# Designing a minibinder against a thioesterase-like protein

Target, a thioesterase-like protein from Rhodospirillales: MAESDPTRASSALAAPWPAPAQAVRPEWIDANGHMNVAYYVLVFDHATDAFLDLLDVGERYRTMEGKAFFVTEAHVTYERELREGDQLQVFTQILGFDGSRLVLFHQMRCARLGGPAAATNEVLCLNVDLETRRAVPLAAAARERLHATAAAHAQLPRPARAGRAISLATRRPG

Starting minibinder: DEEIVEKFVEQLKELKEAWPEYGKMSEEDLYLYALNTLKMEYKGYSREELKKIARRAVEEFLSQ

Predicted structure:
């Protein structure tokens, strides 16, 4: 019975899933006293890695199977400024999975600010065979785990920032 | 190990306080969250050591 049977974890998860908490470090602060945008991306990258590890398609998967997910596209929104010492937690949901491609949506929430995310990150990940360097589907067991998690996460509201493109056009809700 | 367990029990309390919707996480979800967090913070520990610490922290947290 494998220690990394994330099917039970994903079927039982409160979704979206919380990544390990991180505090905004002094080194991350720019001259204006706020978190530099590059470190938002660093925090998001940590959350992507943690989520892939949770589903056993991260570091262990790479070692055992010779395959890895690579981020090939990311769309980040910066909604609120963050300060040194802010307690951050990134919540992750799957927006889609087709056997080899995975779309994740990350919401960076700050305990001090509460409510709406301080930043969001929508990423496209592609599973690649490390020897051939070609896109490949996940092995059946891993593929089934991701399909199950994606089905559970499909019950979540679609994030307002999902699927957006950078545009000068004014967005009007109604 | 005792110090790490105690620190992490506090982190679980902080998670529950900050995000009440996650206060209903199952014991297995808490364990996975704990293991995920400890792996990030304590890279010099073996996988088996981290599993033991995570189980202790979750048990301690739930006993309160």
């Amino acid at each position: 019975m494998a220690e990394s049977d994330p099917t039970r974890a994903s079927s039982a998860l409160a979704a979206p899933w919380p990544a390990p908490a991180q505090a905004v470090r002094p080194e991350w602060i720019d001259a204006n006293g706020h978190m530099n945008v590059a470190y938002y991306v660093l925090v998001f990258d940590h959350a992507t890695d943690a989520f892939l590890d949770l589903l056993d398609v991260g570091e262990r998967y790479r070692t055992m199977e010779g395959k890895a997910f690579f981020v090939t596209e990311a769309h980040v929104t910066y909604e609120r400024e963050l300060r040194e010492g802010d307690q951050l937690q990134v919540f992750t949901q799957i927006l889609g999975f087709d056997g080899s491609r995975l779309v994740l949506f990350h919401q960076m929430r700050c305990a001090r600010l509460g409510g709406p995310a301080a930043a969001t990150n929508e990423v496209l990940c592609l599973n690649v065979d490390l020897e051939t360097r070609r896109a490949v589907p996940l092995a059946a067991a891993a593929r089934e785990r991701l399909h199950a998690t994606a089905a559970a996460h499909a019950q979540l509201p679609r994030p307002a920032r999902a699927g957006r493109a950078i545009s000068l056009a004014t967005r009007r809700p109604g | 190990d005792e110090e790490i367990v105690e620190k992490f029990v506090e982190q679980l309390k902080e998670l529950k306080e900050a995000w009440p919707e996650y206060g209903k996480m199952s014991e297995e979800d808490l364990y996975l969250y704990a293991l995920n967090t400890l792996k990030m913070e304590y890279k010099g520990y073996s996988r088996e050591e981290l599993k033991k610490i995570a189980r202790r922290a979750v048990e301690e947290f739930l006993s309160q």

All structures and binding outcomes here are computed by a model, and none is measured.

## Binder helices 3 and 4

What happens with isoleucine in place of Asp29, in the binder's third helix?

Prediction: the modelled interface deteriorates. Asp29 rests against the target's Trp17, whereas the mutant cannot be placed on the target with confidence. A greasy side chain might seem a natural partner for tryptophan, but aspartate may suit the local helix better. The starting design remains the incumbent, the best so far.

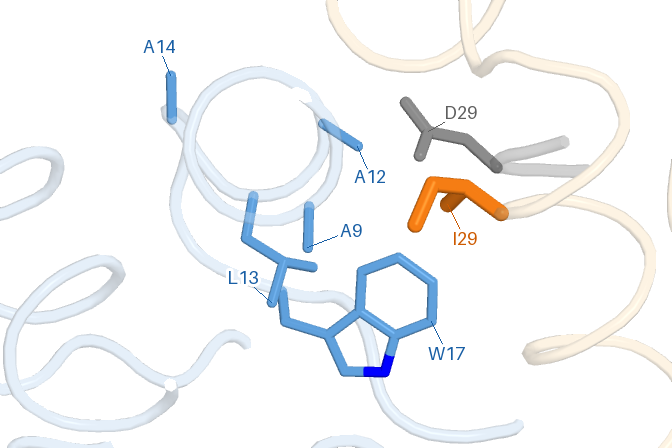
Isoleucine in place of Asp29 near target Leu13 and Trp17, with the old side chain gray, the new one orange and the target's residues blue. Here and below, any dashes link polar atoms that lie close in one sampled model; some don't hold up in repeat predictions, and the text doesn't count them.

And histidine in place of Lys51, in the fourth helix?

Prediction: the modelled interface is about the same. The lysine has no lasting contact with the target, and histidine only grazes the target's Asp5. Binder Met40 picks up packing against target His46, but without a clear benefit, so Lys51 stays.

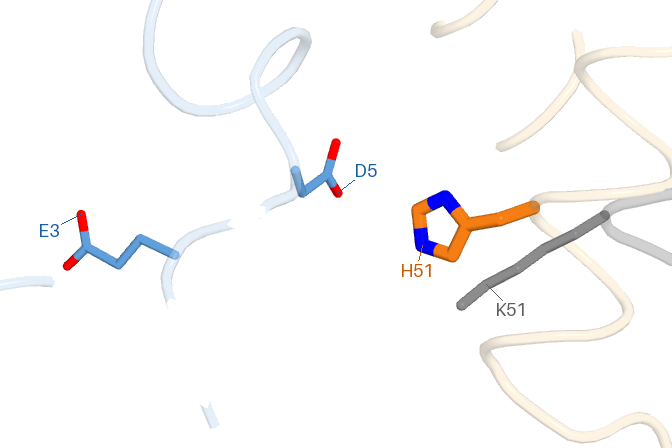
Histidine in place of Lys51, with target Glu3 and Asp5.

How does the third helix take arginine in place of Tyr33?

Prediction: the modelled interface deteriorates sharply. Tyr33 lies against the target's Trp17 and Pro18 and hydrogen-bonds to its Gln89. Arginine can also donate hydrogen bonds, yet the mutant has no reliable pose. A flexible, charged chain is probably a poor stand-in for an aromatic ring here.

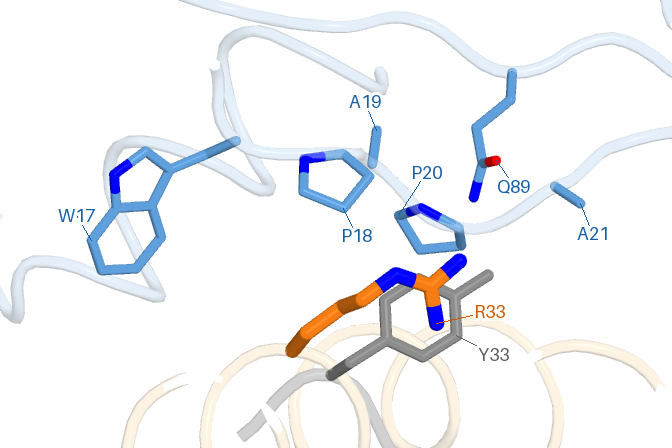
Arginine in place of Tyr33, with target Trp17, Pro18 and Gln89.

What about proline in place of Asp29?

Prediction: a large deterioration of the modelled interface follows. The model no longer settles on an arrangement that would preserve the contact with target Trp17. Proline restricts the backbone and lacks an amide hydrogen, so it may disturb this part of the helix.

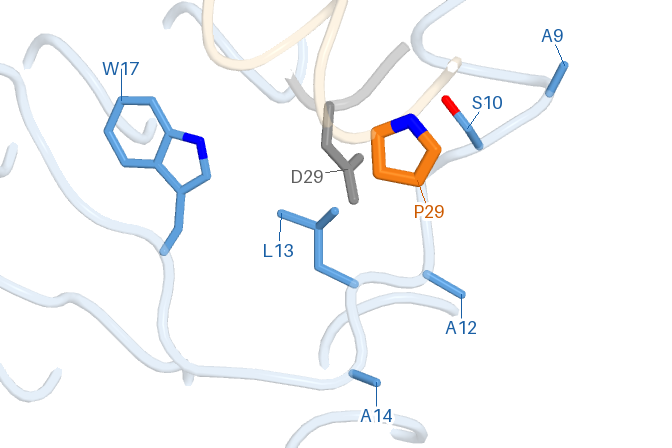
Proline in place of Asp29, with target Leu13, Ala14 and Trp17.

## The binder's loops and helix 3

What does glutamine in place of Trp19 do, in the loop after the first helix?

Prediction: the modelled interface deteriorates greatly. Trp19 spreads over the target's Phe91, Arg109, Cys110 and Ala111 and forms a hydrogen bond with its Gln89. With glutamine, the binder's position becomes uncertain. The amide can still make hydrogen bonds, which suggests that the broad ring surface is what is missed.

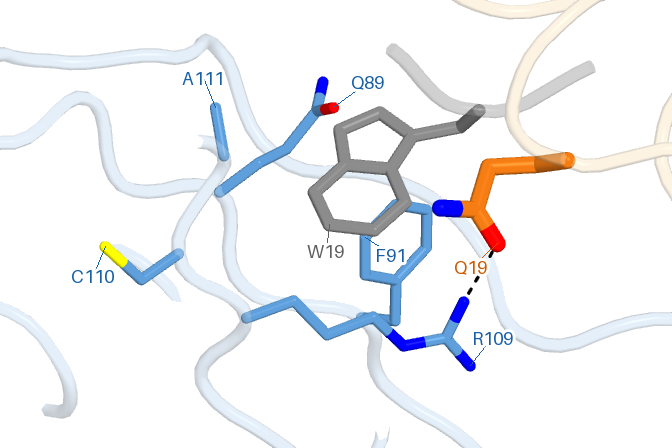
Glutamine in place of Trp19, with target Gln89, Phe91 and Arg109.

Suppose the third helix has glutamate in place of Leu32?

Prediction: here the modelled interface deteriorates severely. Leucine touches both Trp17 and Leu54 of the target, and the mutant yields no trustworthy complex. Burying a carboxylate against these hydrophobic side chains would strip away its water and offer little in return, a likely reason for the loss.

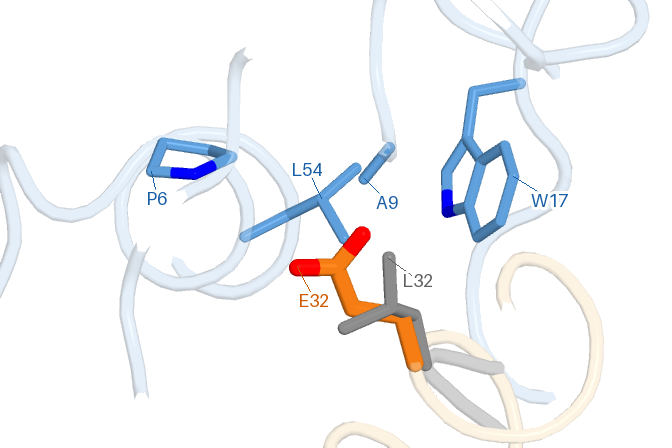
Glutamate in place of Leu32, overlaid on the incumbent's pose, with target Trp17 and Leu54.

What follows from lysine in place of Met25, in the loop before the third helix?

Prediction: the modelled interface deteriorates steeply. Methionine is another of the side chains gathered around target Trp17, and with lysine no dependable pose emerges. Both are long and flexible, so the charged tip is a plausible culprit.

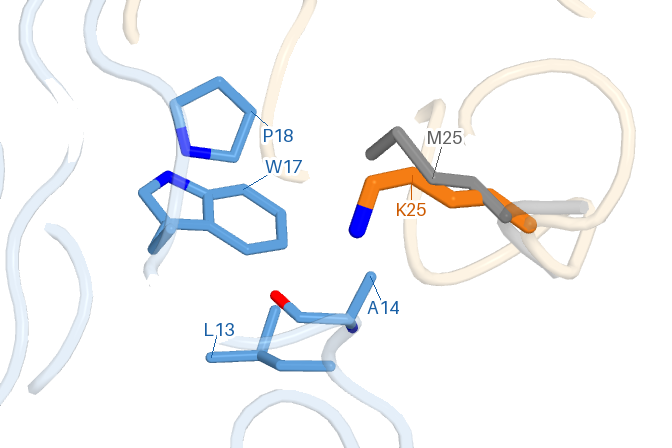
Lysine in place of Met25, overlaid on the incumbent's pose, with target Trp17 and Pro18.

How does asparagine in place of Trp19 fare?

Prediction: the deterioration of the modelled interface is large. As with glutamine, the model cannot place the binder with confidence. Asparagine is shorter still, and presumably cannot cover the target's surface from Phe91 to Ala111.

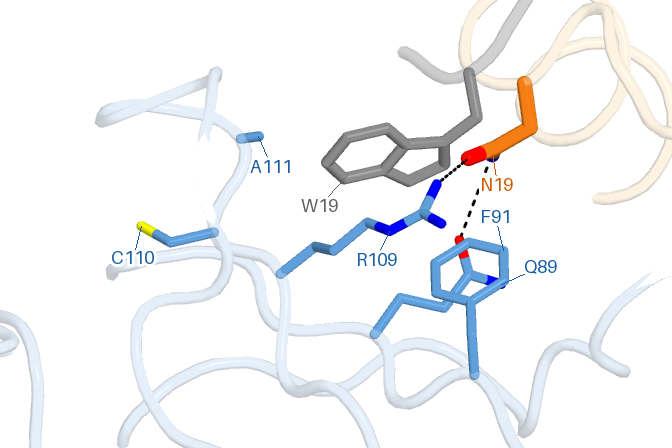
Asparagine in place of Trp19, with target Phe91, Arg109 and Ala111.

What if the binder carries isoleucine in place of Tyr33?

Prediction: the modelled interface deteriorates a great deal, and the pose is again uncertain. Isoleucine is hydrophobic, but has neither a flat face for target Trp17 and Pro18 nor a hydroxyl for target Gln89. Together with the arginine mutant, it suggests that the site wants tyrosine's combination of shape and hydrogen bonding.

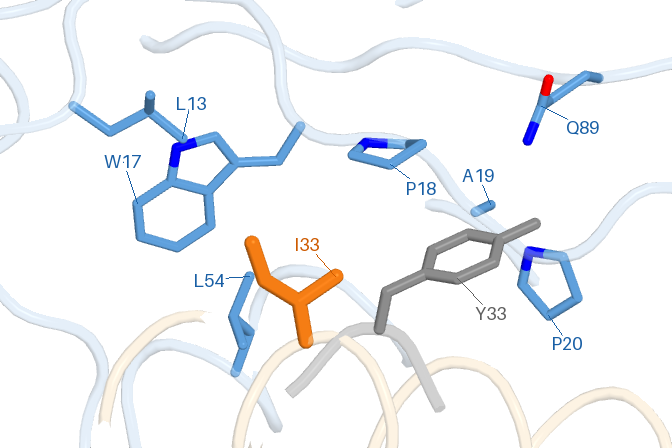
Isoleucine in place of Tyr33, with target Trp17, Pro18 and Gln89.

And tyrosine in place of Asp29?

Prediction: the modelled interface deteriorates heavily. The aspartate's contact with target Trp17 gives way to a complex the model cannot resolve. Isoleucine, proline and tyrosine all remove a small, charged side chain, which may be what this position needs, although the contacts do not show why. The starting design is still the incumbent.

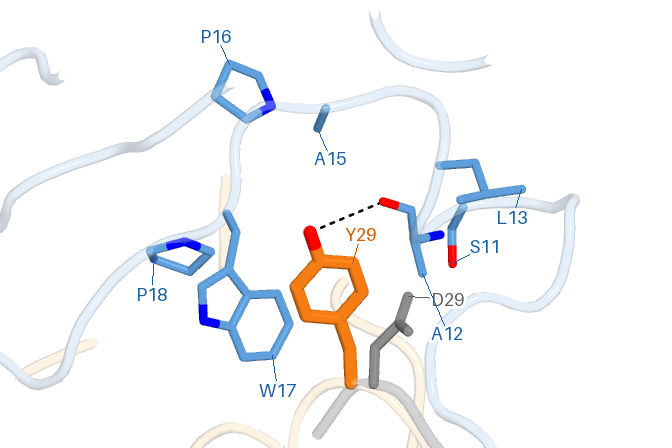
Tyrosine in place of Asp29, with target Leu13, Pro16 and Trp17.

## Binder Arg47, Trp19 and Tyr22

What comes of glutamine in place of Arg47, in the fourth helix?

Prediction: the modelled interface is essentially unchanged. Arg47 sits near the target's Arg60, positive charge beside positive charge, while neutral glutamine only brushes that residue. Removing the pairing brings no clear gain, so any repulsion seems to cost little. The substitution is not kept.

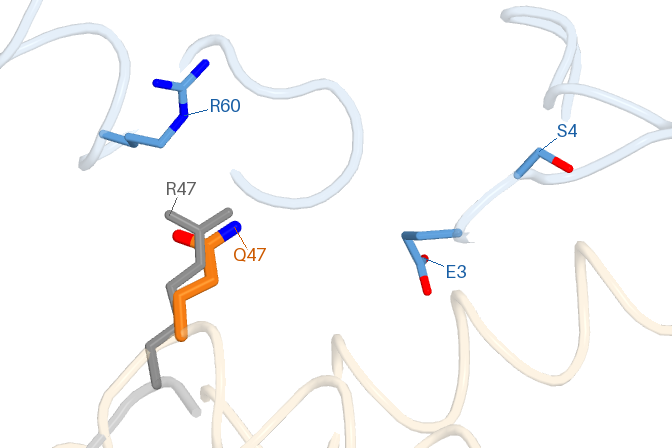
Glutamine in place of Arg47, with target Glu3, Ser4 and Arg60.

What of asparagine in place of Arg47?

Prediction: this time the modelled interface deteriorates. Asparagine also removes the charge beside target Arg60, but leaves the pose in doubt. The contacts do not explain the difference from glutamine. One possibility is that arginine and glutamine both favor a helix more than asparagine does.

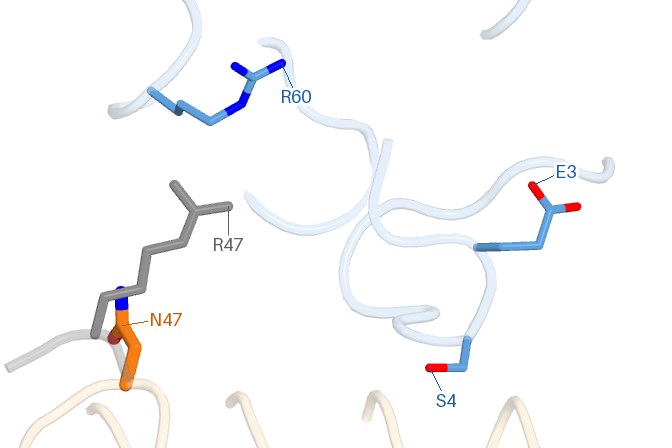
Asparagine in place of Arg47, with target Glu3, Ser4 and Arg60.

How does the loop respond to aspartate in place of Trp19?

Prediction: the modelled interface deteriorates drastically. Aspartate could in principle pair with the target's Arg109, yet no convincing pose forms. Like glutamine and asparagine, it trades a large ring for a smaller polar group, so lost packing is the simplest common explanation.

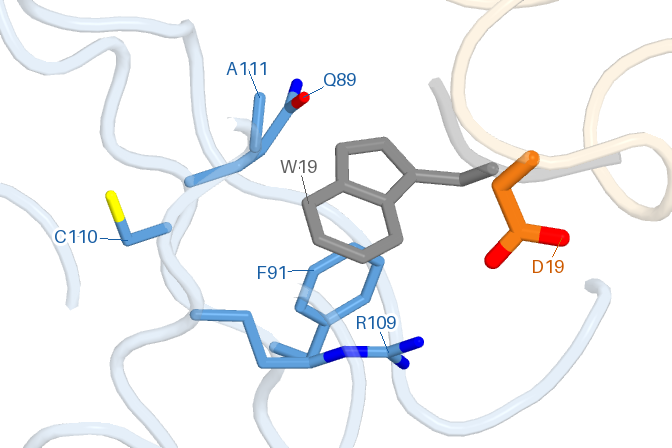
Aspartate in place of Trp19, overlaid on the incumbent's pose, with target Phe91 and Arg109.

What happens in the second helix with isoleucine in place of Tyr22?

Prediction: the modelled interface holds roughly level. Tyr22 hydrogen-bonds to the backbone of target Pro16 and packs against target Pro16, Pro18 and Phe91. Isoleucine keeps only Pro18, but the binder shifts: its Leu32 now meets target Thr7 and Arg8, and its Leu35 meets target Thr7. These contacts may offset the losses. The incumbent retains Tyr22.

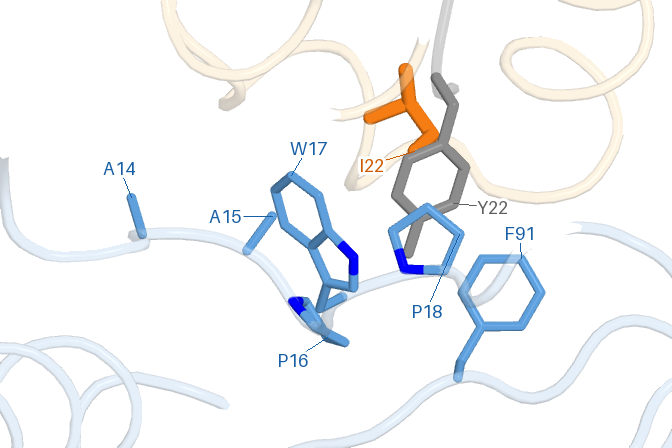
Isoleucine in place of Tyr22, with target Pro16, Pro18 and Phe91.

## Binder helices 1, 3 and 4

What does tyrosine in place of Glu41 do, farther along the third helix?

Prediction: the modelled interface improves greatly. Glutamate has no stable partner on the target, whereas tyrosine hydrogen-bonds to the backbone of target Ala21. Binder Gln11 also packs against Ala21 and bonds to its backbone, and binder Asn36 gains a hydrogen bond to target Trp17. The long, rigid side chain probably reaches a site that glutamate leaves unused and helps seat the binder along this target loop. This mutant becomes the incumbent.

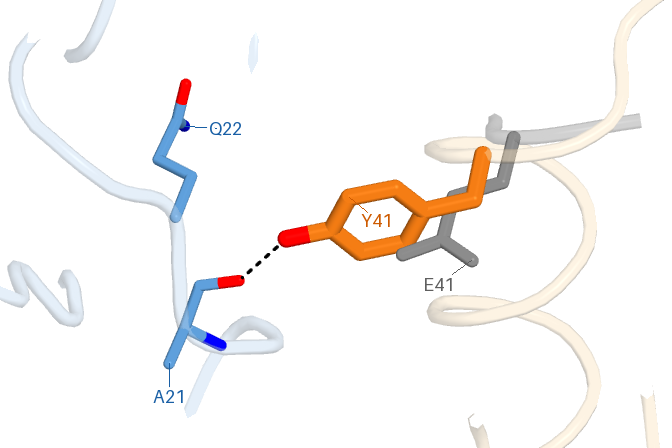
Tyrosine in place of Glu41, with target Ala21 and Gln22.

On that background, what about lysine in place of Arg55, in the fourth helix?

Prediction: there is little change in the modelled interface. Arginine only skims the target's Pro6, and lysine makes no persistent contact. The charge is preserved and little is at stake, so Arg55 remains.

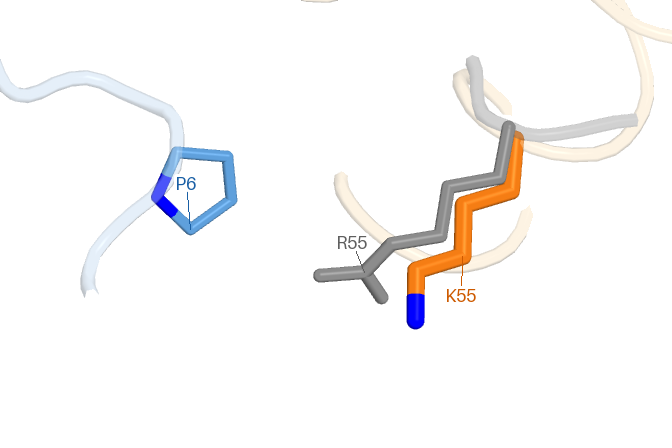
Lysine in place of Arg55, with target Pro6.

How does phenylalanine in place of Met40 fare, next to Tyr41?

Prediction: the modelled interface improves. Methionine packs against target Pro20, and phenylalanine keeps that contact while reaching target Gln22 and His46. The wider ring seems to fill the space between them better. Elsewhere, binder Trp19 trades target Gly114 for Ala111, binder Tyr33 loses target Pro20, and binder Gln11 gives up its hydrogen bond to target Ala21. The new incumbent carries both Phe40 and Tyr41.

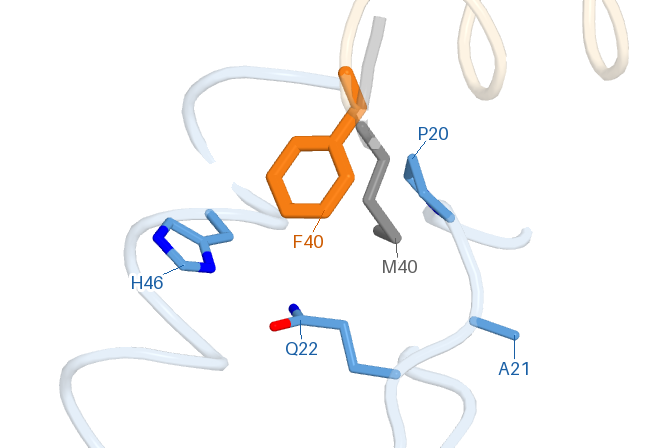
Phenylalanine in place of Met40, with target Pro20, Gln22 and His46.

What follows from glutamine in place of Leu15, in the first helix?

Prediction: an improvement in the modelled interface results. In the incumbent, Leu15 packs against target Gln89, while glutamine only lightly touches target Ala21 and Gln89. Binder Glu21 gains packing on target Pro16 and Phe91, and binder Trp19 exchanges its packing on target Gln89 and Ala111 for Cys110. Binder Tyr22 loses its hydrogen bond to the target's Pro16 backbone.

Glutamine's own contacts do not explain the gain, which may come from its neighbors settling differently. Gln15 joins Phe40 and Tyr41 in the incumbent.

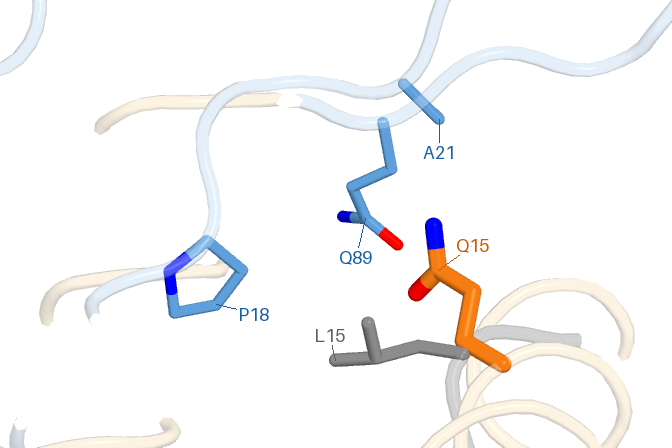
Glutamine in place of Leu15, with target Pro18, Ala21 and Gln89.

And leucine in place of Lys39, in the third helix?

Prediction: the modelled interface stays much as it is. Lysine makes only glancing contact with target Asp53, and leucine finds no regular partner. Binder Arg47 also comes close to target Arg60 again. The opposite charges of Lys39 and Asp53 appear to contribute little, and the substitution is not carried forward.

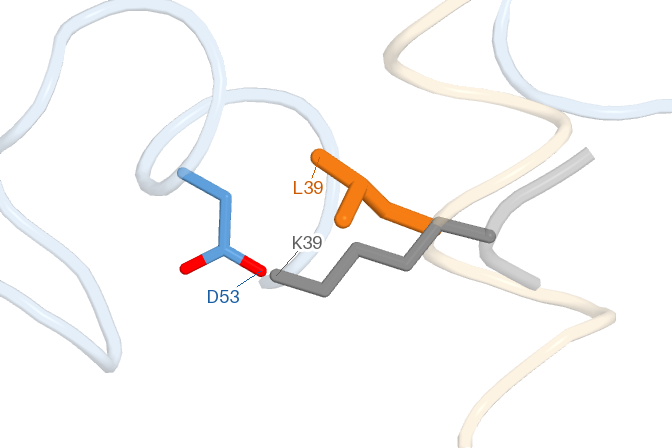
Leucine in place of Lys39, with target Asp53.

## The whole interface

The best design overall has glutamine in place of Leu15, phenylalanine in place of Met40 and tyrosine in place of Glu41. Its modelled interface is greatly improved over the start and is predicted with confidence.

Final sequence: DEEIVEKFVEQLKEQKEAWPEYGKMSEEDLYLYALNTLKFYYKGYSREELKKIARRAVEEFLSQ

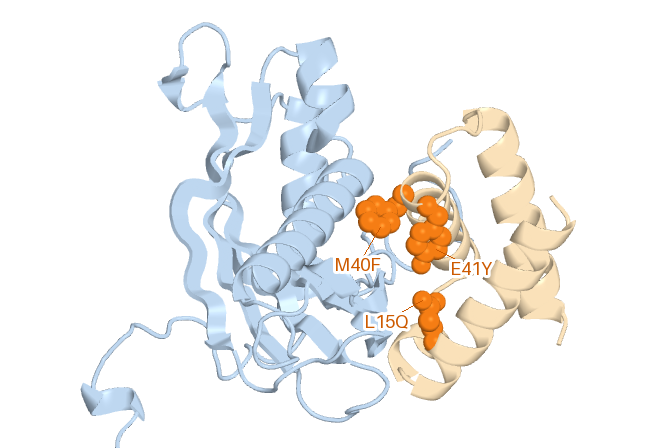
The whole final complex, with the target pale blue, the binder pale orange and the side chains that differ from the start as orange spheres.

What, then, does this target want from a binder?

The predictions favor close packing along the target loop from Pro16 to Ala21, especially around Trp17. There the binder does best with uncharged, hydrophobic Met25 and Leu32, the small acidic Asp29, and Tyr33, whose ring meets target Trp17 and Pro18 while it hydrogen-bonds to target Gln89.

Against the target's strands, they favor the large ring of binder Trp19 over Phe91, Arg109 and Cys110. Binder Glu21 adds a salt bridge to target Arg109, though it was not itself varied. Binder position 22 accepts tyrosine or, with a shifted pose, isoleucine.

The predicted gains come from an aromatic ring at binder position 40 against target Pro20, Gln22 and His46, a tyrosine at 41 that reaches the target's Ala21 backbone, and polar glutamine at 15. Binder positions 39, 47, 51 and 55 offer no gain with the substitutions tried.

The predictions argue against smaller polar residues at binder position 19, lysine at 25, glutamate at 32, arginine or isoleucine at 33, asparagine at 47, and isoleucine, proline or tyrosine at 29.